Side-chain swaps in a minibinder against a Cys-tRNA deacylase

The binder covers a surface of the gammaproteobacterial Cys-tRNA(Pro)/Cys-tRNA(Cys) deacylase where strands, loops and helices meet. Leucine, methionine, proline and valine offer nonpolar packing, while charged side chains and exposed backbone offer polar partners.

Target sequence: MTPAIVTAQRAGIVFQVHEYQHDPAAESYGEEAAAALGLDPACVFKTLLVSLSGHKSPLAVAVLPVSHRLSLKAIAKALGAKKADMADPKAAERSSGYVVGGISPLGQKKALPTVIDSSAEALPQINVSAGRRGLEIELAPADLARLTRGIFAPLITE

Starting binder sequence: NGEHKEEDRRDVREASRRIRELKEKIERLGYIDEEIKREVMDVYSDAFHIYRRADRRGRDIEELEELMDELFKLMQDTLYG

Predicted structure:
Amino acid sequence: MTPAIVTAQRAGIVFQVHEYQHDPAAESYGEEAAAALGLDPACVFKTLLVSLSGHKSPLAVAVLPVSHRLSLKAIAKALGAKKADMADPKAAERSSGYVVGGISPLGQKKALPTVIDSSAEALPQINVSAGRRGLEIELAPADLARLTRGIFAPLITE
Amino acid sequence: NGEHKEEDRRDVREASRRIRELKEKIERLGYIDEEIKREVMDVYSDAFHIYRRADRRGRDIEELEELMDELFKLMQDTLYG
Repeated sequence: MTPAIVTAQRAGIVFQVHEYQHDPAAESYGEEAAAALGLDPACVFKTLLVSLSGHKSPLAVAVLPVSHRLSLKAIAKALGAKKADMADPKAAERSSGYVVGGISPLGQKKALPTVIDSSAEALPQINVSAGRRGLEIELAPADLARLTRGIFAPLITE
Repeated sequence: NGEHKEEDRRDVREASRRIRELKEKIERLGYIDEEIKREVMDVYSDAFHIYRRADRRGRDIEELEELMDELFKLMQDTLYG
């Protein structure tokens, strides 16, 4: 039981946990998850940490569809930061308490500013990592935003 | 301070070389498995620290920044998604 699942349980929200066998040869973890679970890639979301300049928090969390790339300018704008860069992956693991490829936005060791791509708002449910490769948590976007104190904003490059 | 200027330039040059070599290796292999993904993470993490230090000290980092951006796109397509 991961910290993400414990967080969802304690919050009393409606959620589902999906498990699939992760293939170590898979090139894209998120596309693998979507295919393995028979899900539209638009409802499977990945979690990245970014490093912020000109902000009170040195790090932030971005949650966006696996089939798209993060706009660093967009997340900086959403948070009122001067600039964003991808976080040092080792710092991301230390801050979140998860391993890259399995980072959940839920249950991280340190509470960080969180932005969820606005495409999530149109979906009744989304899937995010539940804290390891091969483990997904399905929940309402509004519940994710509430539990992370996150905001919705456009995050993807076109 | 300029006390470490030559050292910083060597570090930036070396980080850039490591990223270019990694990209060439991936092109030769034609695939990215878990071992390559770990190498990508290590190369990016080392480059990140060199980049931040060099940037803070006002060194020329434009090429390194472009290479790191390319590696970031790869990481987004593979490691994160």

The 81-residue binder engages this surface through its second and third helices and nearby loops. All structures and outcomes here come from computation, not from experiment. Each design makes its swaps on the current lead, the best sequence so far, beginning with the starting binder.

Q: Could you help me understand how I32K+S45W affects recognition of the target?

A: Predicted recognition suffers greatly. In the current lead, the I32 backbone hydrogen-bonds to target E27, while S45 bonds to target D88 and rests against K90. The variant has no reliable pose. Tryptophan may be too bulky for the serine's site, but either swap could be responsible.

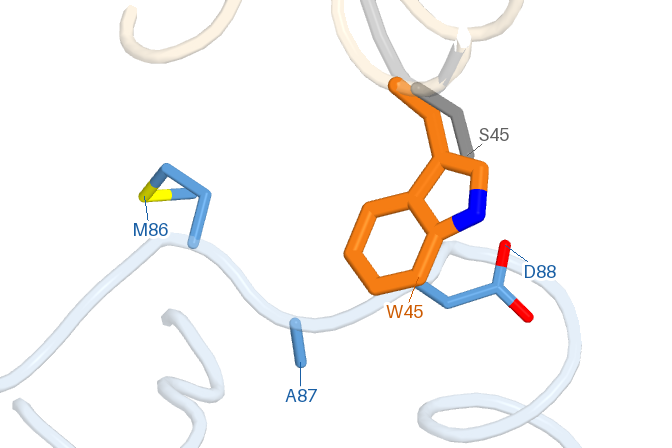
S45W near target M86, A87 and D88, with the old binder overlaid on the new pose, the old side chain gray, the new orange and target residues blue. The close-ups each come from a single predicted structure, whose polar contacts are dashed; the text follows the consensus of the predictions, so the two can differ.

Q: What is the predicted effect of D77N+L79F on binding?

A: Negative, strongly so. Neutral N77 gives up the salt bridge to target R69. Backbone hydrogen bonds appear from N77 to target S28 and from F79 to target G101, but binder I32 and K37 lose their bonds to the target's A26–E27 stretch. The losses apparently outweigh the gains.

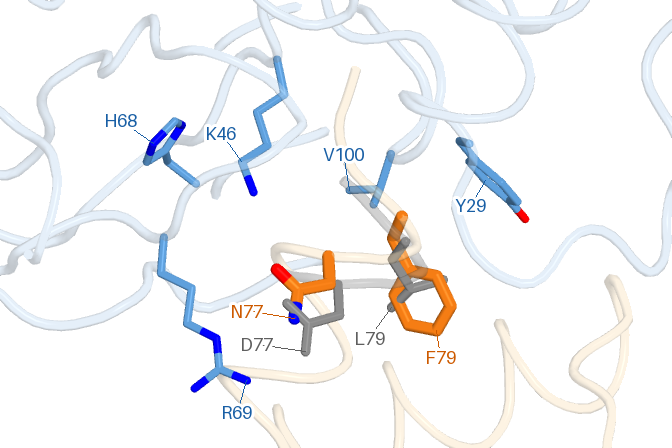
D77N+L79F with target Y29, K46, R69 and V100.

Q: How would you characterise the impact of L79Q+Y80D on the bound state?

A: The modelled bound state is severely destabilised, with no dependable placement. Binder Y80 ordinarily lies against target L48, M86 and V100. A short, charged aspartate probably suits that nonpolar patch poorly, though L79Q may contribute.

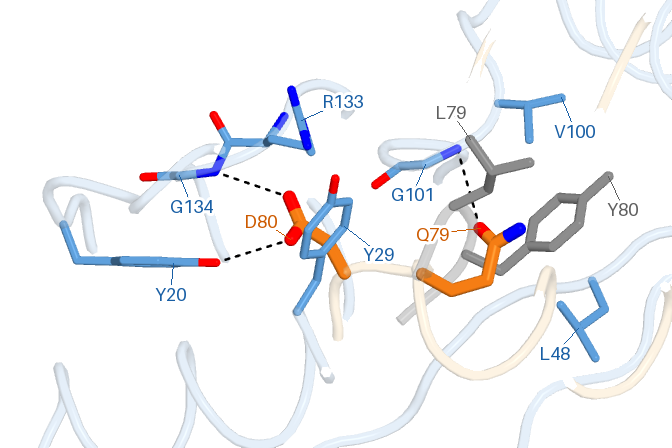
L79Q+Y80D in overlay, with target Y29, L48, V100 and G101.

Q: Is the G81K variant a stronger binder than the current lead, or a weaker one?

A: A stronger binder, by prediction, and it becomes the current lead. Glycine offers only backbone bonds, to target S28 and G30. Lysine lies along target Y29, G101, S129 and R133, hydrogen-bonds to S129 and the backbones of T47, R132 and L135, and forms a salt bridge with E136. Its long chain and charged tip seem to supply both packing and polar anchoring, outweighing the lost bond from binder I32 to target E27.

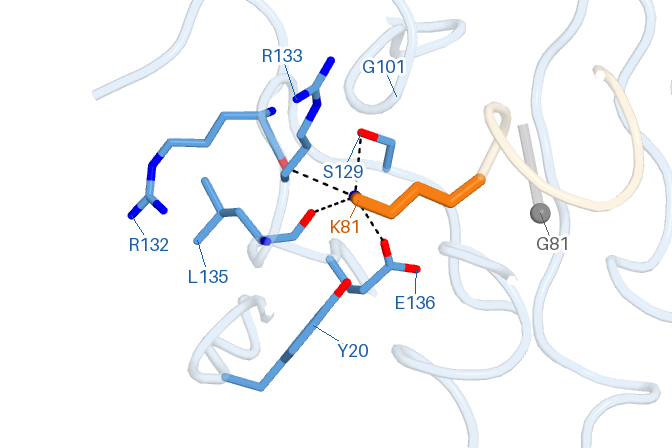
G81K in overlay, with target S129, R132, R133, L135 and E136.

Q: What does T78Q do to how well the binder recognises the target?

A: Predicted recognition looks essentially the same, and T78 stays. Both residues touch target E27 and share a backbone hydrogen bond with target Y29, which needs no particular side chain. Contacts elsewhere shift with little net effect.

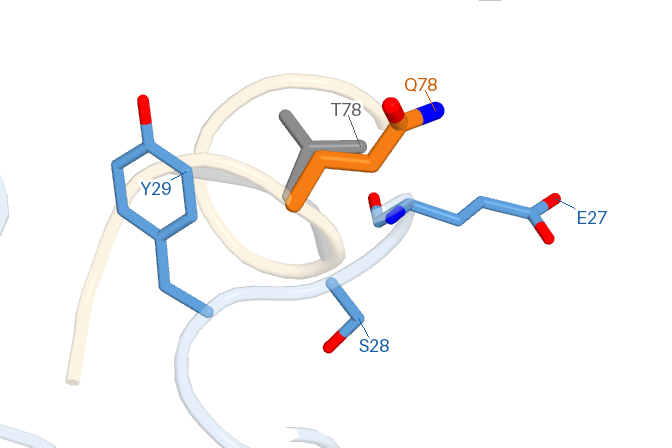
T78Q beside target E27, S28 and Y29.

Q: How does L79T+Y80S affect binding?

A: Negative, by a wide predicted margin, and the pose is uncertain. In the current lead, L79 bonds to target G101 through its backbone, which threonine could also do. Serine cannot cover target L48, M86 and V100 as Y80 does, making the missing ring the likelier cause.

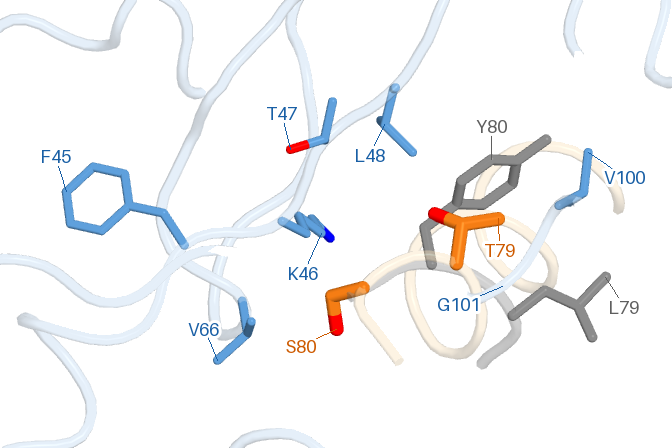
L79T+Y80S with target K46, L48, V100 and G101.

Q: What impact does M75Y+Y80K have on the bound state?

A: It is greatly destabilised in the prediction, which settles on no clear arrangement. M75 normally contacts target M86 and P89, and Y80 also leans on M86. Enlarging one and charging the other plausibly disrupts their shared nonpolar packing.

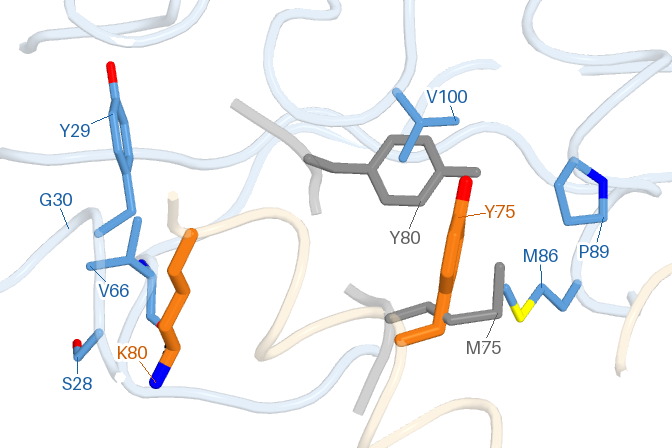
M75Y+Y80K in overlay, with target Y29, M86, P89 and V100.

Q: Which better describes S45R+F48K, a stronger binder than the current lead or a weaker one?

A: A far weaker one, as modelled, without a trustworthy pose. S45 hydrogen-bonds to target D88, and F48 rests on target S51 and D88. Positive charges might seem suited to that aspartate, but crowding or repulsion from target K90 may prevail.

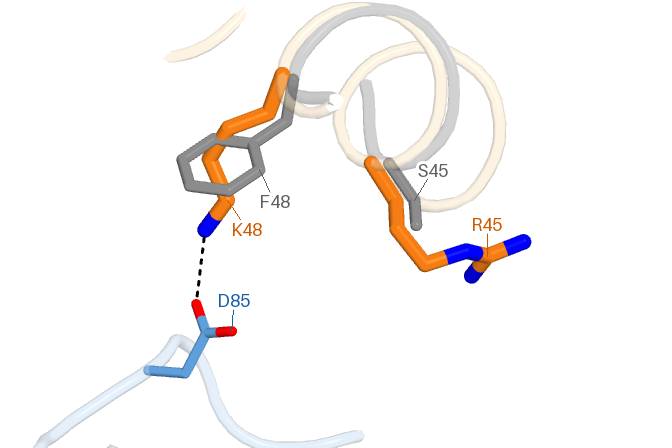
S45R+F48K in overlay, with target D85.

Q: Could you explain the effect of K37G+Q76H on recognition?

A: Computed recognition suffers badly, leaving the new contacts unknown. K37 normally bonds to the backbone of target A26 and lies against Y29, neither of which glycine is likely to reach. Histidine may also fail to reproduce Q76's bond to the backbone of target L70.

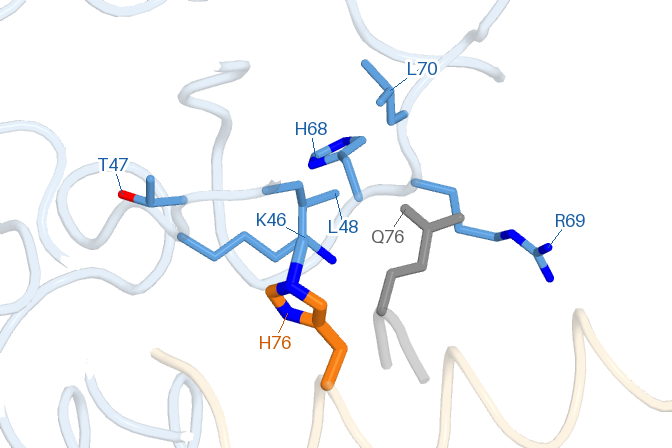
Q76H among target K46, L48, R69 and L70.

Q: What is the effect of D11F+K81G on binding?

A: Negative, and the predicted drop is large. Binder position 11 makes no lasting target contact with either side chain. Glycine at 81 surrenders the lysine's network, including the salt bridge to target E136, for a backbone bond to target S28. That reversal probably matters, though D11F may add a cost.

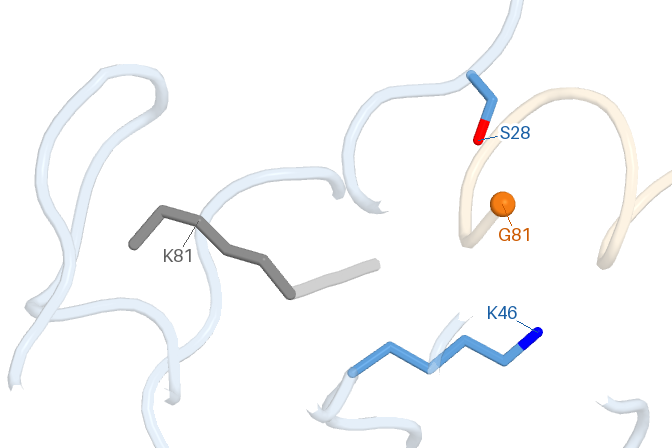
K81G in overlay, with target S28 and K46.

Q: How does the bound state respond to K37A+F72Y?

A: It is predicted to be destabilised. Alanine loses the bond to target A26 and only grazes Y29, while binder E34 loses its links to target Y29 and R133. Y72 keeps target L72 and M86 but lets go of L70. Either swap may contribute.

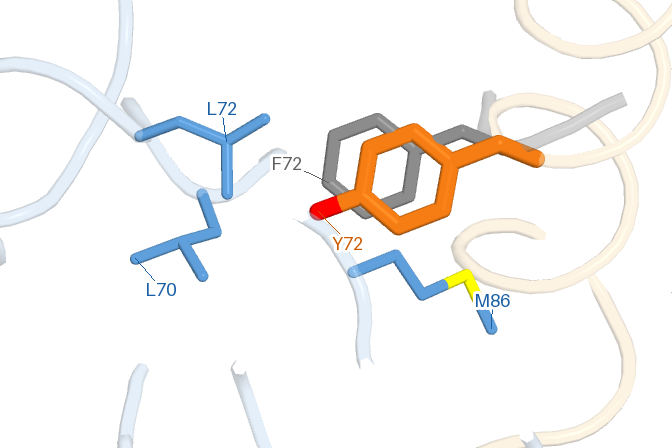
F72Y with target L70, L72 and M86.

Q: Does K23F+R52K give a stronger binder than the current lead, or a weaker one?

A: A stronger binder is predicted, and both swaps enter the current lead. Position 52 trades a hydrogen bond to target S51 for a salt bridge with target D85, and binder E34 gains contact with target P24. Position 23 has no steady target contact. The new charge pair is a plausible explanation, but the swaps are not tested separately.

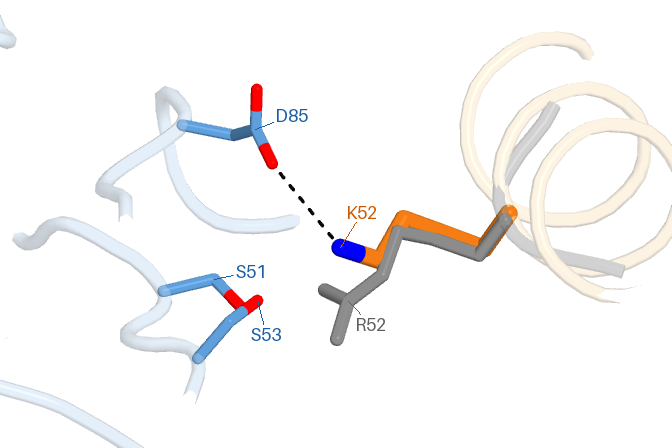
R52K with target S51, S53 and D85.

Q: How well does the binder recognise the target after Y44R+Y51Q?

A: Modelled recognition suffers heavily, and no convincing pose emerges. Y44 ordinarily covers target M86 and P89, while Y51 hydrogen-bonds to target K83. Arginine would bring charge to a nonpolar site, and glutamine may lack tyrosine's reach.

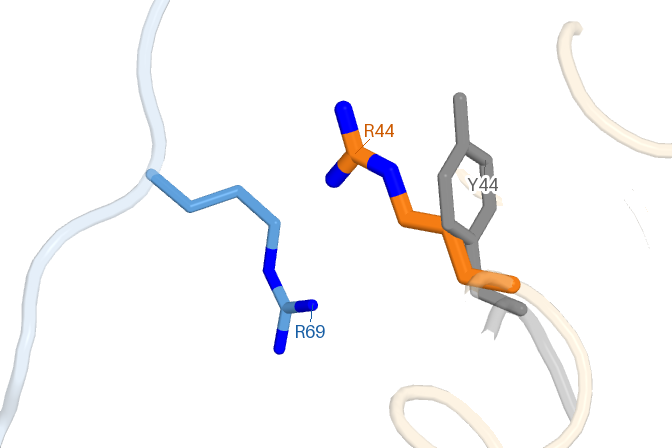
Y44R in overlay, with target R69.

Q: What does F48L+K81G do to predicted binding?

A: Negative. Leucine retains target D88 but loses S51, and G81 merely brushes the surface. The links from binder Y51 to target K83 and binder K52 to target D85 also disappear. Removing the terminal lysine again seems a likely contributor.

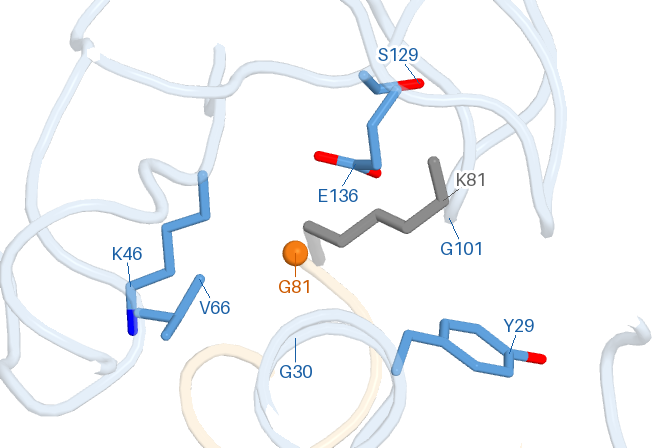
K81G with target Y29, G101, S129 and E136.

Q: How would you describe the bound state with I32T+K37L?

A: The computed bound state is destabilised. Position 32 hardly engages the target either way. Leucine preserves packing against target Y29 but cannot make lysine's hydrogen bonds to the backbone of target A26 and E27, suggesting that the polar tip matters. Binder E34 also loses target P24.

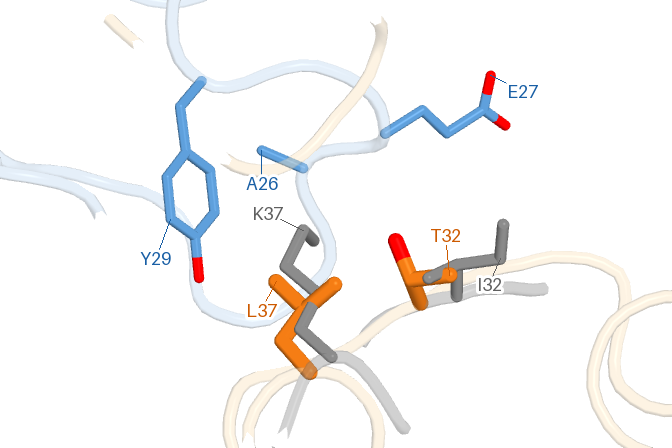
I32T+K37L beside target A26, E27 and Y29.

Q: Is Q76V+D77L a stronger or a weaker binder than the current lead?

A: A much weaker one is expected, and its placement is unresolved. Valine cannot make Q76's side-chain bond to the backbone of target L70, nor can leucine replace D77's salt bridge to target R69. This loop appears to need polar partners.

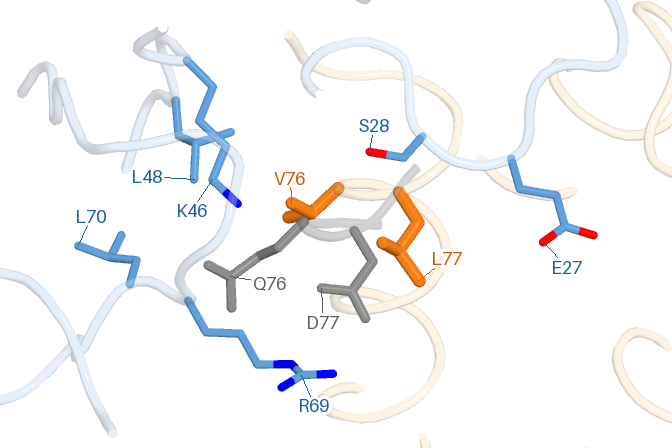
Q76V+D77L with target S28, K46, R69 and L70.

Q: Could you help me see what D33M+M41F does to recognition?

A: Predicted recognition suffers sharply, with no reliable complex to inspect. D33 is peripheral, whereas M41 sits against target P89 and V100. A rigid ring may not fit where flexible methionine does, although an effect of D33M cannot be excluded.

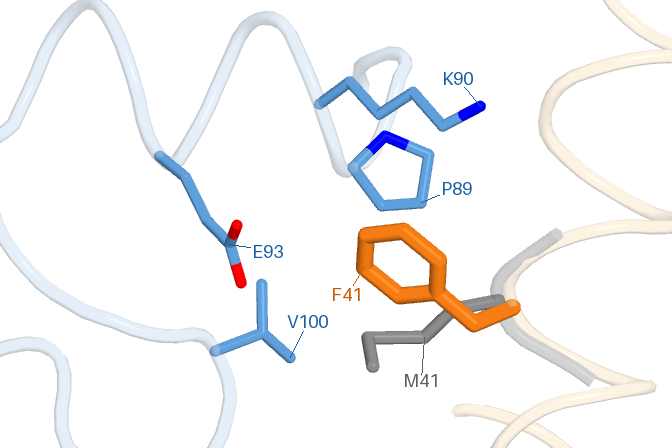
M41F with target P89, K90, E93 and V100.

Q: What verdict describes the effect of Q76M+L79A on binding?

A: Negative, with a large computed loss and an uncertain pose. Methionine resembles glutamine in size but lacks the amide that bonds to target L70. Alanine could in principle keep the backbone bond to target G101, so suspicion falls more on Q76M, without proof.

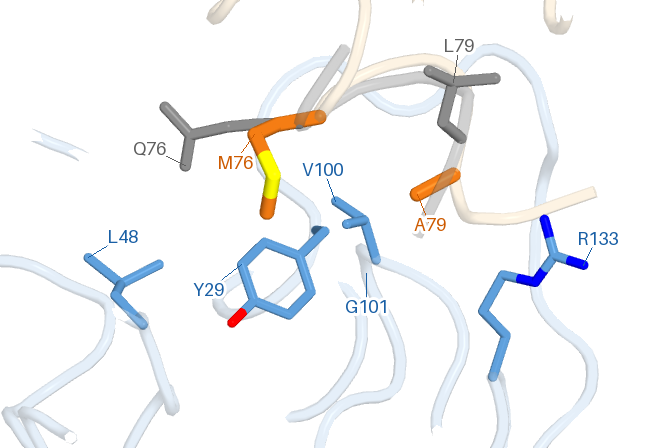
Q76M+L79A in overlay, with target Y29, L48, V100 and G101.

Q: How would you characterise the impact of I50T+F72G on the bound state?

A: The modelled bound state is stabilised, and both swaps join the current lead. Position 50 has no persistent target contact, and glycine gives up F72's packing against target L72 and M86. New hydrogen bonds link binder Y44 to the target's M86 backbone and binder K52 to target S53, although binder E65 nears the like-charged target D85. Removing the ring might let the helices settle differently, but the contacts do not clearly explain the gain.

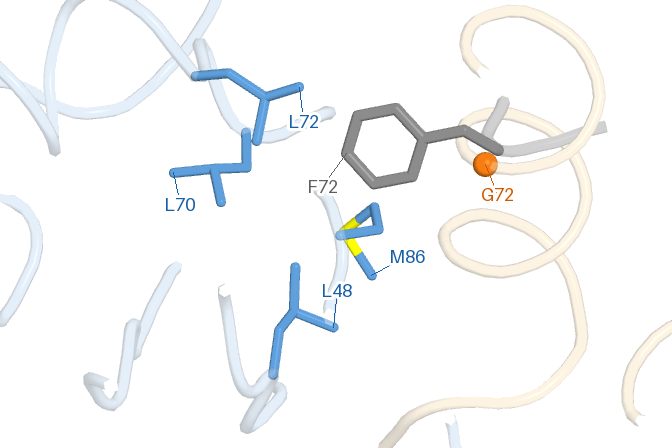
F72G with target L48, L70, L72 and M86.

The best design overall carries K23F+I50T+R52K+F72G+G81K. Its interface is confidently modelled, and it is predicted to bind far better than the start.

Final sequence: NGEHKEEDRRDVREASRRIRELFEKIERLGYIDEEIKREVMDVYSDAFHTYKRADRRGRDIEELEELMDELGKLMQDTLYK

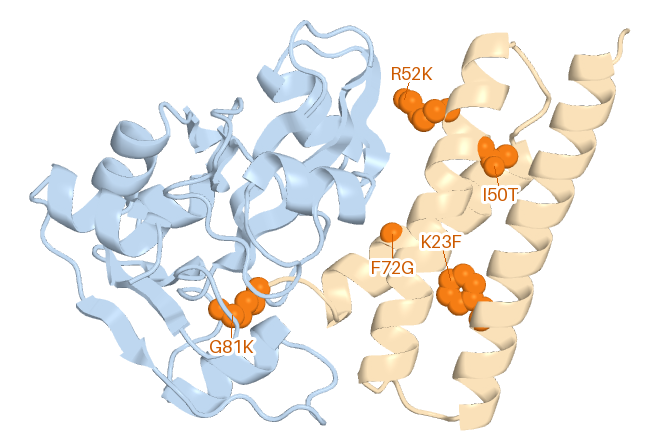
The whole final complex, with the target pale blue, the binder pale orange and side chains that differ from the start as orange spheres.

What does this target want from a binder? The predictions most clearly favour lysine at binder position 81, reaching target E136 and nearby backbone. Paired swaps give less direct support for Y80, M75, Y44 and M41 over the nonpolar patch of target L48, M86, P89 and V100.

Around that patch, they favour well-matched polar groups: K37 and Q76 for exposed target backbone, small S45 for target D88, K52 for target D85, and acidic D77 for target R69. Binder position 78 accepts threonine or glutamine, and position 72 needs no ring, at least alongside I50T. The predictions argue against removing the terminal lysine, putting charged or small polar residues on the nonpolar patch, adding bulk at binder positions 41 or 45, and stripping the hydrogen-bonding tips from 37 or 76.